Designing a minibinder against a phage head-to-tail connector protein

The target is a head-to-tail connector protein from Caudoviricetes, the tailed phages.

Target sequence: MIDFSGAGELVQPDALPSDLSSHTGTLAAVCDDIRRYCGWHIAPVIEDAVVTLDHLGDRVLTLPTLHVVDVTSIVDADGNAIEGWTWSDDGLLHRERGWPRGYRSVRVTFSHGLAATPRGLVDVALDMVRDRVNAAANADELQVTSASLDGATVGFGAPSDLIGVRRDLGRAYGHVLNRFQR

Starting 71-residue minibinder: MSMKEKRKEGEKLIKKFVKGEADEDEVLAAYKELMKENPEEFFQEINELLNSSPIPDEKLVRLRVLLRKAQ

In silico complex, binder last:
């Protein structure tokens, strides 16, 4: 499971319209779902993040991002500098002589993320918040009118696993989200 | 070339890459050629194919990054 805690806010709570301004918890949940769908934190910029990666020894190393601002350093498992590489802004690092093969064989310090969250993603997040608030209101009404169907509200919440998140978000928002999917 | 034919060519390309028979430069060049006329439609077709295919995660990530680079 990818954990984006500490990555900063994808969409700031003050972006919520006034009728949704109290739903900051829901906003945080939908932003996490967008990040989980896309497979990286997206925005804002994280400076000097450190990752340790396994590698097969071929010439391409893939960072957990689609937008690299800078690569500060790359070291092997012993802490020795790895040289002779280049990077592209979409997270591919190339080394003609290949990367060290092994478990946790490459450690990269790099800055990454978009300076600001793309408007399309902000719009998706706000739409998701509104949908969940509306769904919760409808579930409450159904529960009152359908007391004999107790316990049948499980499907109104956000998906609880990655497969469900990909399915639901892809169906509703793939036309926007797929551009940012790692 | 129709989008159906372009998707079929994309599938062949993806299979080659997964087998190690094509490298990133070859995939990128082929993606660029295939998406020339309808880049958004091609992007969505290939993304659907990638999401529905049994591809090792490491290869899948590279294929998605290359698809975006081709735009």

The target's site combines a polar stretch from His175 to Arg182 with strands bearing Val60, Thr62 and Leu92, bordered by the acidic loop residues Asp58 and Asp90. All structures and binding outcomes here are computed, not measured. Every substitution is made in the binder, and the starting sequence serves as the best design so far until a candidate replaces it.

1. True or false: Glu40→Tyr is predicted to bind less tightly than the starting design? Result: true, far less tightly. Glu40, in helix 3, forms a salt bridge with target Arg179, which neutral tyrosine cannot do. That loss is a plausible cause, though the candidate cannot be placed reliably on the target.

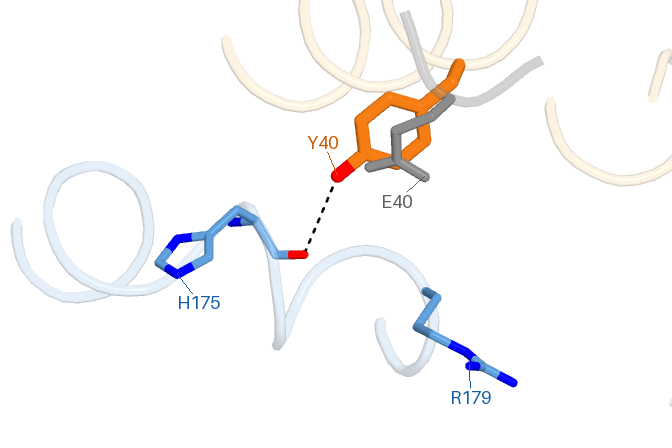
Glu40→Tyr beside target His175 and Arg179, with the old side chain gray, the new one orange and target residues blue. These views use one predicted model apiece and draw its polar contacts as dashes; the text goes by what most predictions agree on, which may be fewer bonds.

2. Does Glu24→Asp lose affinity for the target? Result: no, predicted affinity is roughly preserved. Glu24, in helix 2, rests against target Val60. The shorter aspartate hardly reaches it, and binder Arg62 loses its hydrogen bond to that valine's backbone. Neither contact seems essential, and the starting design stays.

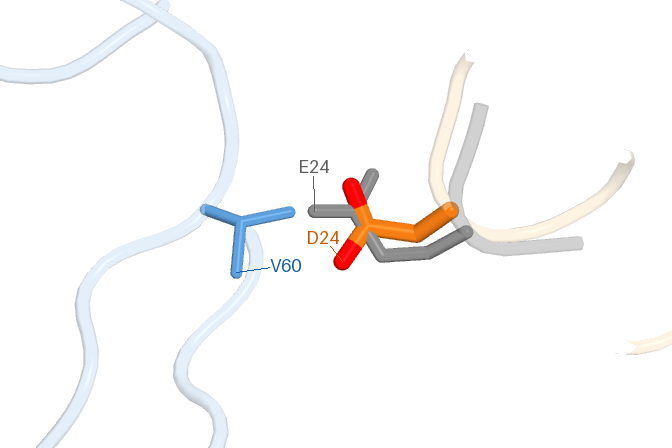
Glu24→Asp beside target Val60.

3. Is Asn51→Ser affinity-enhancing, affinity-reducing or affinity-neutral? Result: about neutral, as modelled. Both small polar side chains only graze target Gln181 from helix 3, so little changes and Asn51 stays.

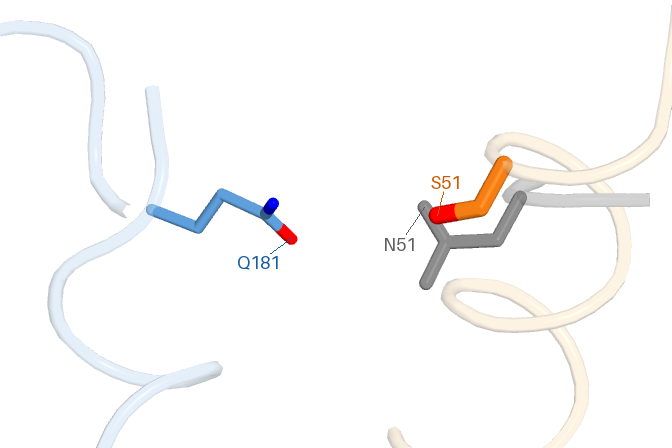
Asn51→Ser beside target Gln181.

4. Would you rate Gln71→Leu positive, negative or null for affinity? Result: predicted positive. The binder's last residue, in a loop, trades a hydrogen bond with target Arg179 for packing against it, while binder Arg62 loses its bond to the backbone of target Val60. Leucine may suit the hydrocarbon stem of Arg179. Leu71 is carried forward.

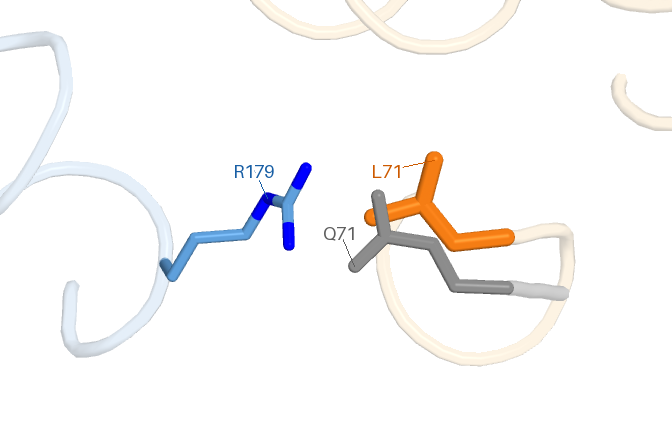
Gln71→Leu beside target Arg179.

5. True or false: Val65→Ile binds less tightly than the best design so far? Result: false; it is predicted to bind more tightly. Val65, in helix 4, lies against target Asp90 and Leu92. Isoleucine, one carbon larger, keeps both and also reaches target Leu66. The added hydrophobic contact probably outweighs a lost hydrogen bond between binder Asn51 and target Gln181. Ile65 is kept.

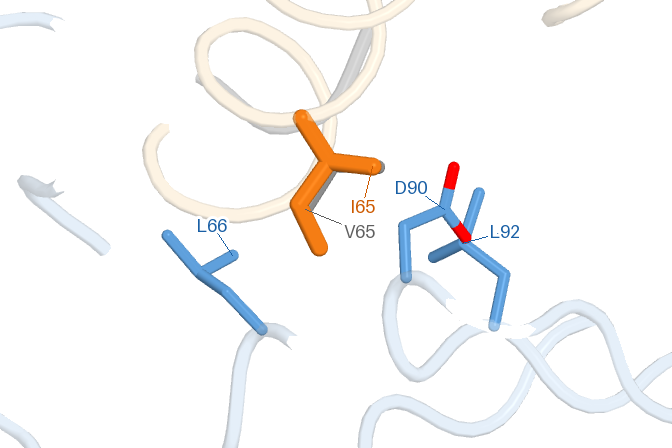
Val65→Ile among target Leu66, Asp90 and Leu92.

6. Does Asn47→Ser lose affinity? Result: no, it gains predicted affinity. This helix 3 residue gives up its hydrogen bond to target Asn178 but still rests against it. Binder Gln44, Asn51 and Arg62 gain hydrogen bonds to the target's His175 backbone, Gln181 and Val60 backbone, respectively, although binder Leu71 eases away from target Arg179. A smaller residue may let its neighbours settle better. Ser47 is kept.

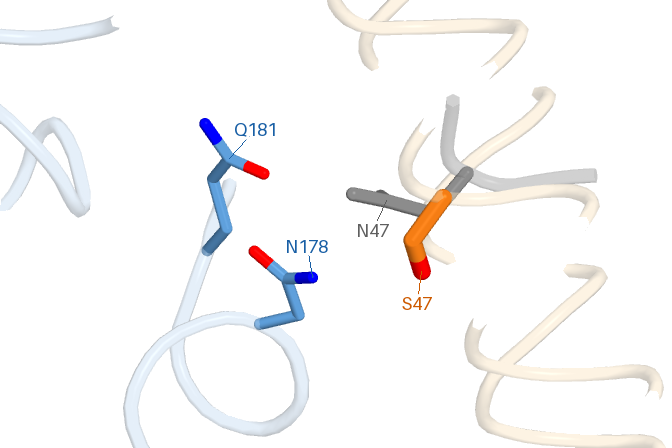
Asn47→Ser beside target Asn178 and Gln181.

7. Does Phe43→Ile enhance affinity, reduce it or leave it unchanged? Result: it greatly reduces predicted affinity. The Phe43 ring, in helix 3, lies across target Asn178 and Arg179, whereas isoleucine only brushes Asn178. Binder Gln44 also loses its bond to target His175, and binder Ile65 its packing against target Asp90. The ring's broad face may help seat the binder.

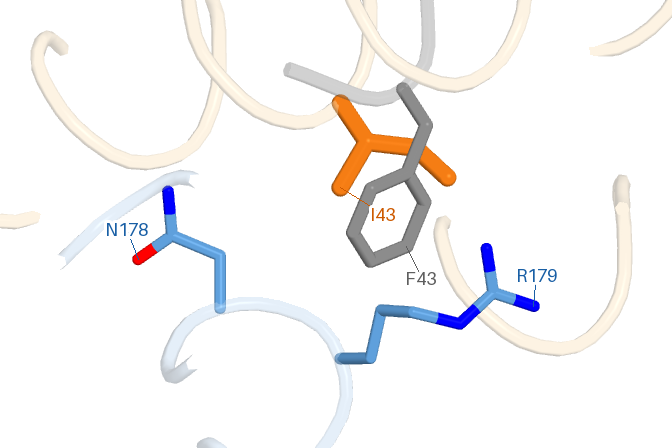
Phe43→Ile beside target Asn178 and Arg179.

8. Is Leu71→Arg positive, negative or null for affinity? Result: predicted strongly negative. Leu71 now makes only light contact with target Arg179, but arginine puts a second positive charge there, so repulsion is the likely cost. Binder Val61 also loses its packing against target Thr62.

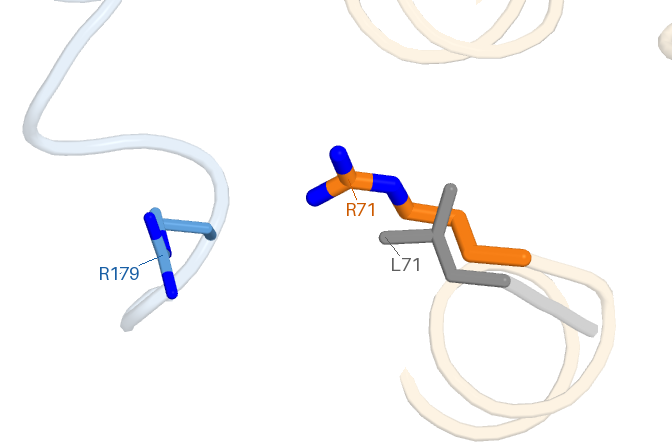
Leu71→Arg beside target Arg179.

9. True or false: Ala29→Lys weakens binding? Result: false; predicted binding is roughly equal. Neither side chain at this helix 2 position touches the target consistently, which probably explains the tolerance. Ala29 stays.

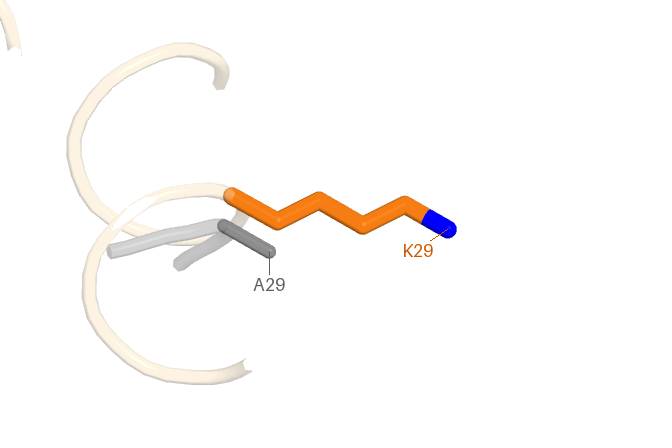
Ala29→Lys, with no target residue near enough to draw.

10. Does Arg64→Leu lose affinity? Result: yes, predicted affinity falls sharply. Despite sitting near the target's positive Arg166, Arg64 in helix 4 fits against target Gln181 and Arg182 and hydrogen-bonds to the latter's backbone. Leucine lacks that reach and donor group, a possible explanation, although no dependable bound structure emerges.

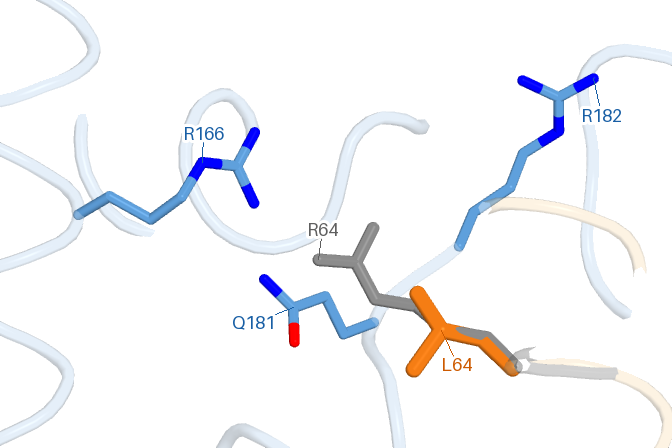
Arg64→Leu, laid onto the earlier design's pose, with target Arg166, Gln181 and Arg182.

11. Is Arg64→Asp affinity-enhancing, affinity-reducing or affinity-neutral? Result: strongly affinity-reducing, as computed. An acid might seem suited to target Arg166 and Arg182, but this candidate also has no reliable placement. Arginine's length and backbone hydrogen bond appear to matter more than matching charges.

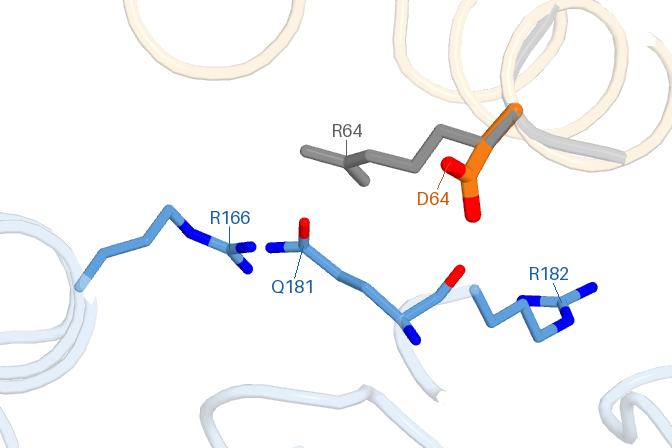
Arg64→Asp, laid onto the earlier design's pose, with target Arg166, Gln181 and Arg182.

12. Would you rate Val61→Met positive, negative or null? Result: strongly negative for predicted affinity. Both side chains meet target Thr62 and Arg182 from helix 4. With methionine, however, binder Arg62 loses its salt bridge to target Asp58 and its bond to the target's Val60 backbone, and binder Ile65 leaves target Leu66. The longer chain may displace the helix.

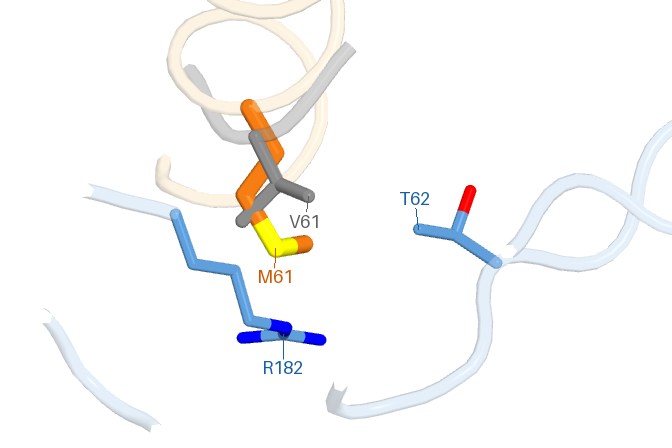
Val61→Met beside target Thr62 and Arg182.

13. True or false: Gln44→Asn binds less tightly than the best design so far? Result: true, predicted binding weakens. Gln44, in helix 3, leans on target His175 and hydrogen-bonds to its backbone and to target Asn178. Asparagine only skims His175, apparently too short to place its amide. New packing between binder Lys69 and target Asp90 does not compensate.

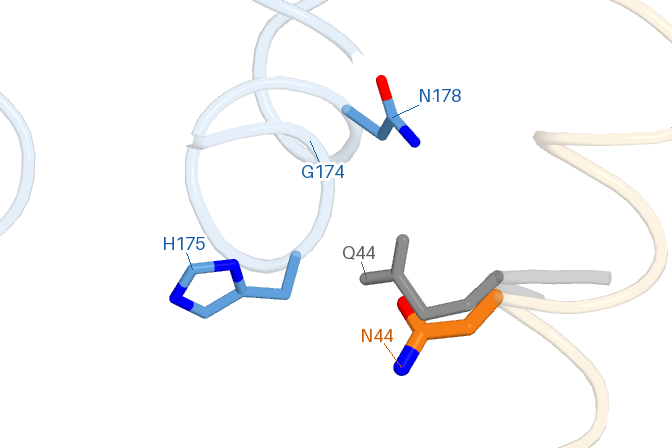
Gln44→Asn beside target Gly174, His175 and Asn178.

14. Does Asn51→Tyr lose affinity? Result: yes, the predicted loss is large. Asn51 now hydrogen-bonds to target Tyr37 and Gln181; tyrosine makes neither bond and merely grazes target Arg167. Since serine is tolerated in the starting design, the ring's bulk may matter alongside the lost bonds.

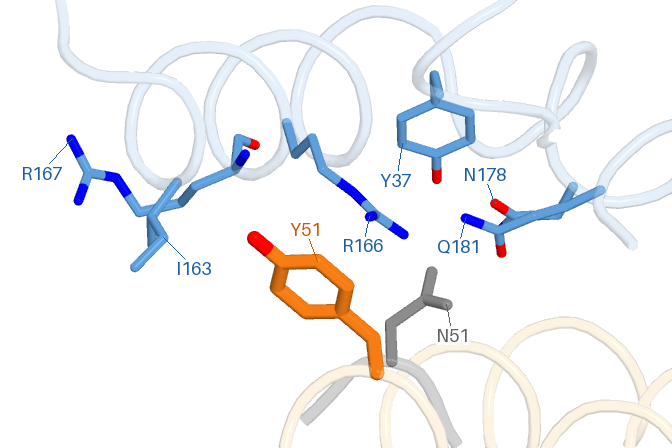
Asn51→Tyr among target Tyr37, Ile163, Arg166, Arg167, Asn178 and Gln181.

15. Does Lys69→Val enhance affinity, reduce it or leave it unchanged? Result: it greatly reduces predicted affinity. Lys69, in helix 4, forms a salt bridge with target Asp90, which short, uncharged valine scarcely reaches. Binder Val61 and Ile65 also lose packing against target Thr62 and Asp90, respectively, suggesting that the bridge steadies the helix.

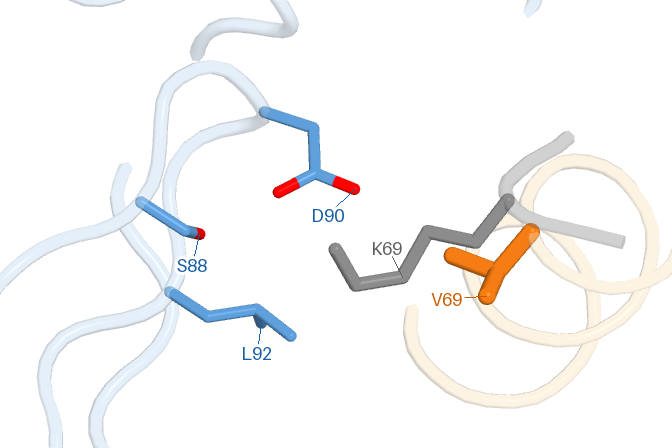
Lys69→Val beside target Ser88, Asp90 and Leu92.

16. Is Ser47→Asp positive, negative or null for affinity? Result: predicted strongly negative. Aspartate keeps the contact with target Asn178 and adds a hydrogen bond. But binder Phe43 slips off that residue, and binder Gln44 loses its bonds to target His175 and Asn178. Like asparagine here, aspartate seems to make its own bond at its neighbours' expense.

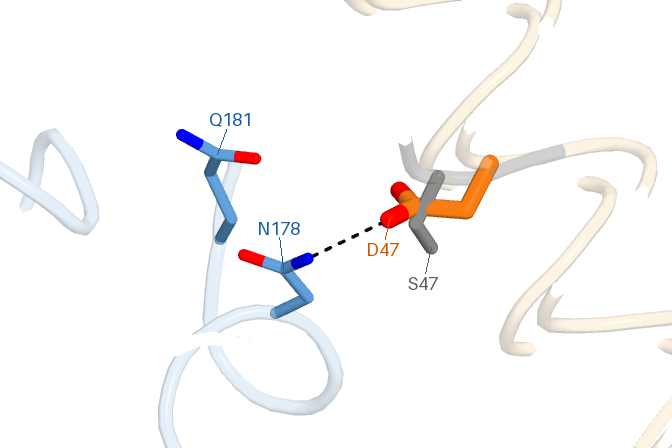
Ser47→Asp beside target Asn178 and Gln181.

17. True or false: Phe43→Leu weakens binding? Result: true, it is predicted to bind less tightly. Leucine still lies against target Asn178 and Arg179, so the contacts alone do not explain the drop. As with isoleucine, an aliphatic chain may fit less well than a flat ring.

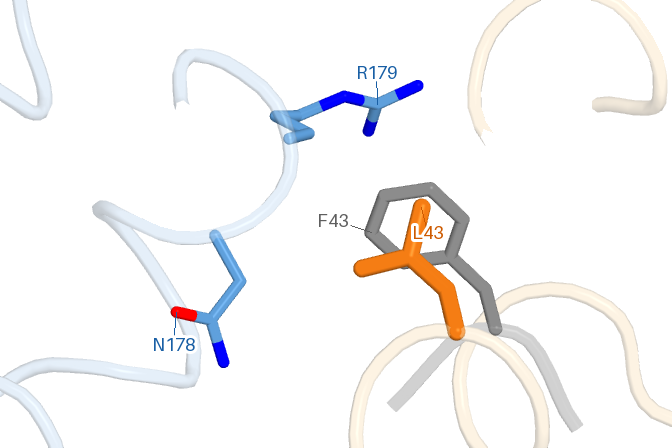
Phe43→Leu beside target Asn178 and Arg179.

18. Does Val61→Glu lose affinity? Result: yes, predicted affinity drops steeply. Glutamate exchanges valine's packing against target Thr62 and Arg182 for a salt bridge with Arg182. Binder Arg62 loses its hold on target Val60, and binder Ile65 on target Leu66. As with methionine, a longer side chain probably unsettles helix 4.

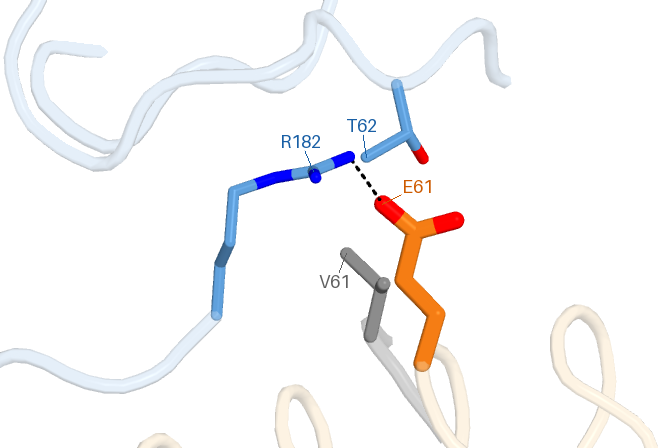
Val61→Glu beside target Thr62 and Arg182.

The best design overall is candidate 6, carrying Asn47→Ser/Val65→Ile/Gln71→Leu. It is predicted to bind far better than the start, and its interface is modelled with confidence.

Final sequence: MSMKEKRKEGEKLIKKFVKGEADEDEVLAAYKELMKENPEEFFQEISELLNSSPIPDEKLVRLRILLRKAL

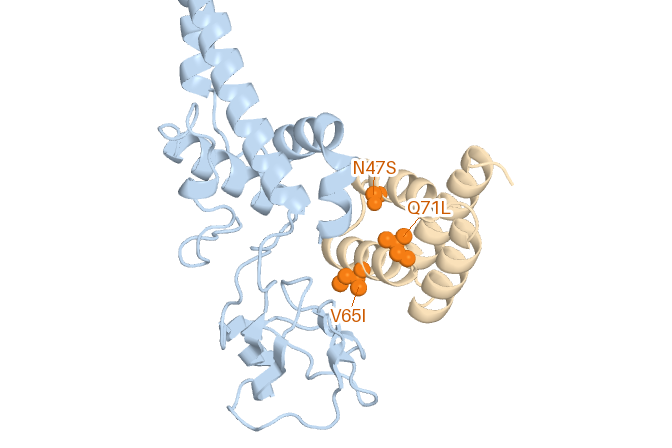
The final complex, with the target pale blue, the binder pale orange and the side chains that differ from the start as orange spheres.

The predictions favor a binder that engages this target through helices 3 and 4. On helix 3, they favor acidic Glu40 opposite target Arg179, aromatic Phe43 across target Asn178 and Arg179, and the long amide of Gln44 reaching target His175 and Asn178. Positions 47 and 51 suit small, uncharged polar residues, with serine preferred at 47.

On helix 4, they favor compact Val61, long Arg64 bonding to the target's backbone, hydrophobic Ile65 against target Leu66 and Leu92, and positive Lys69 opposite target Asp90. Binder Arg62 and Arg68 also pair with the target's acids, though neither is varied here. Leucine is the preferred last residue, while binder positions 24 and 29 tolerate the substitutions tried.

The predictions disfavor positive charge at binder position 71, a bulky ring at 40 or 51, longer side chains at 47 or 61, and shorter ones at 43, 44, 64 or 69. A new hydrogen bond or salt bridge is a poor trade in these models when it costs neighbouring residues their contacts.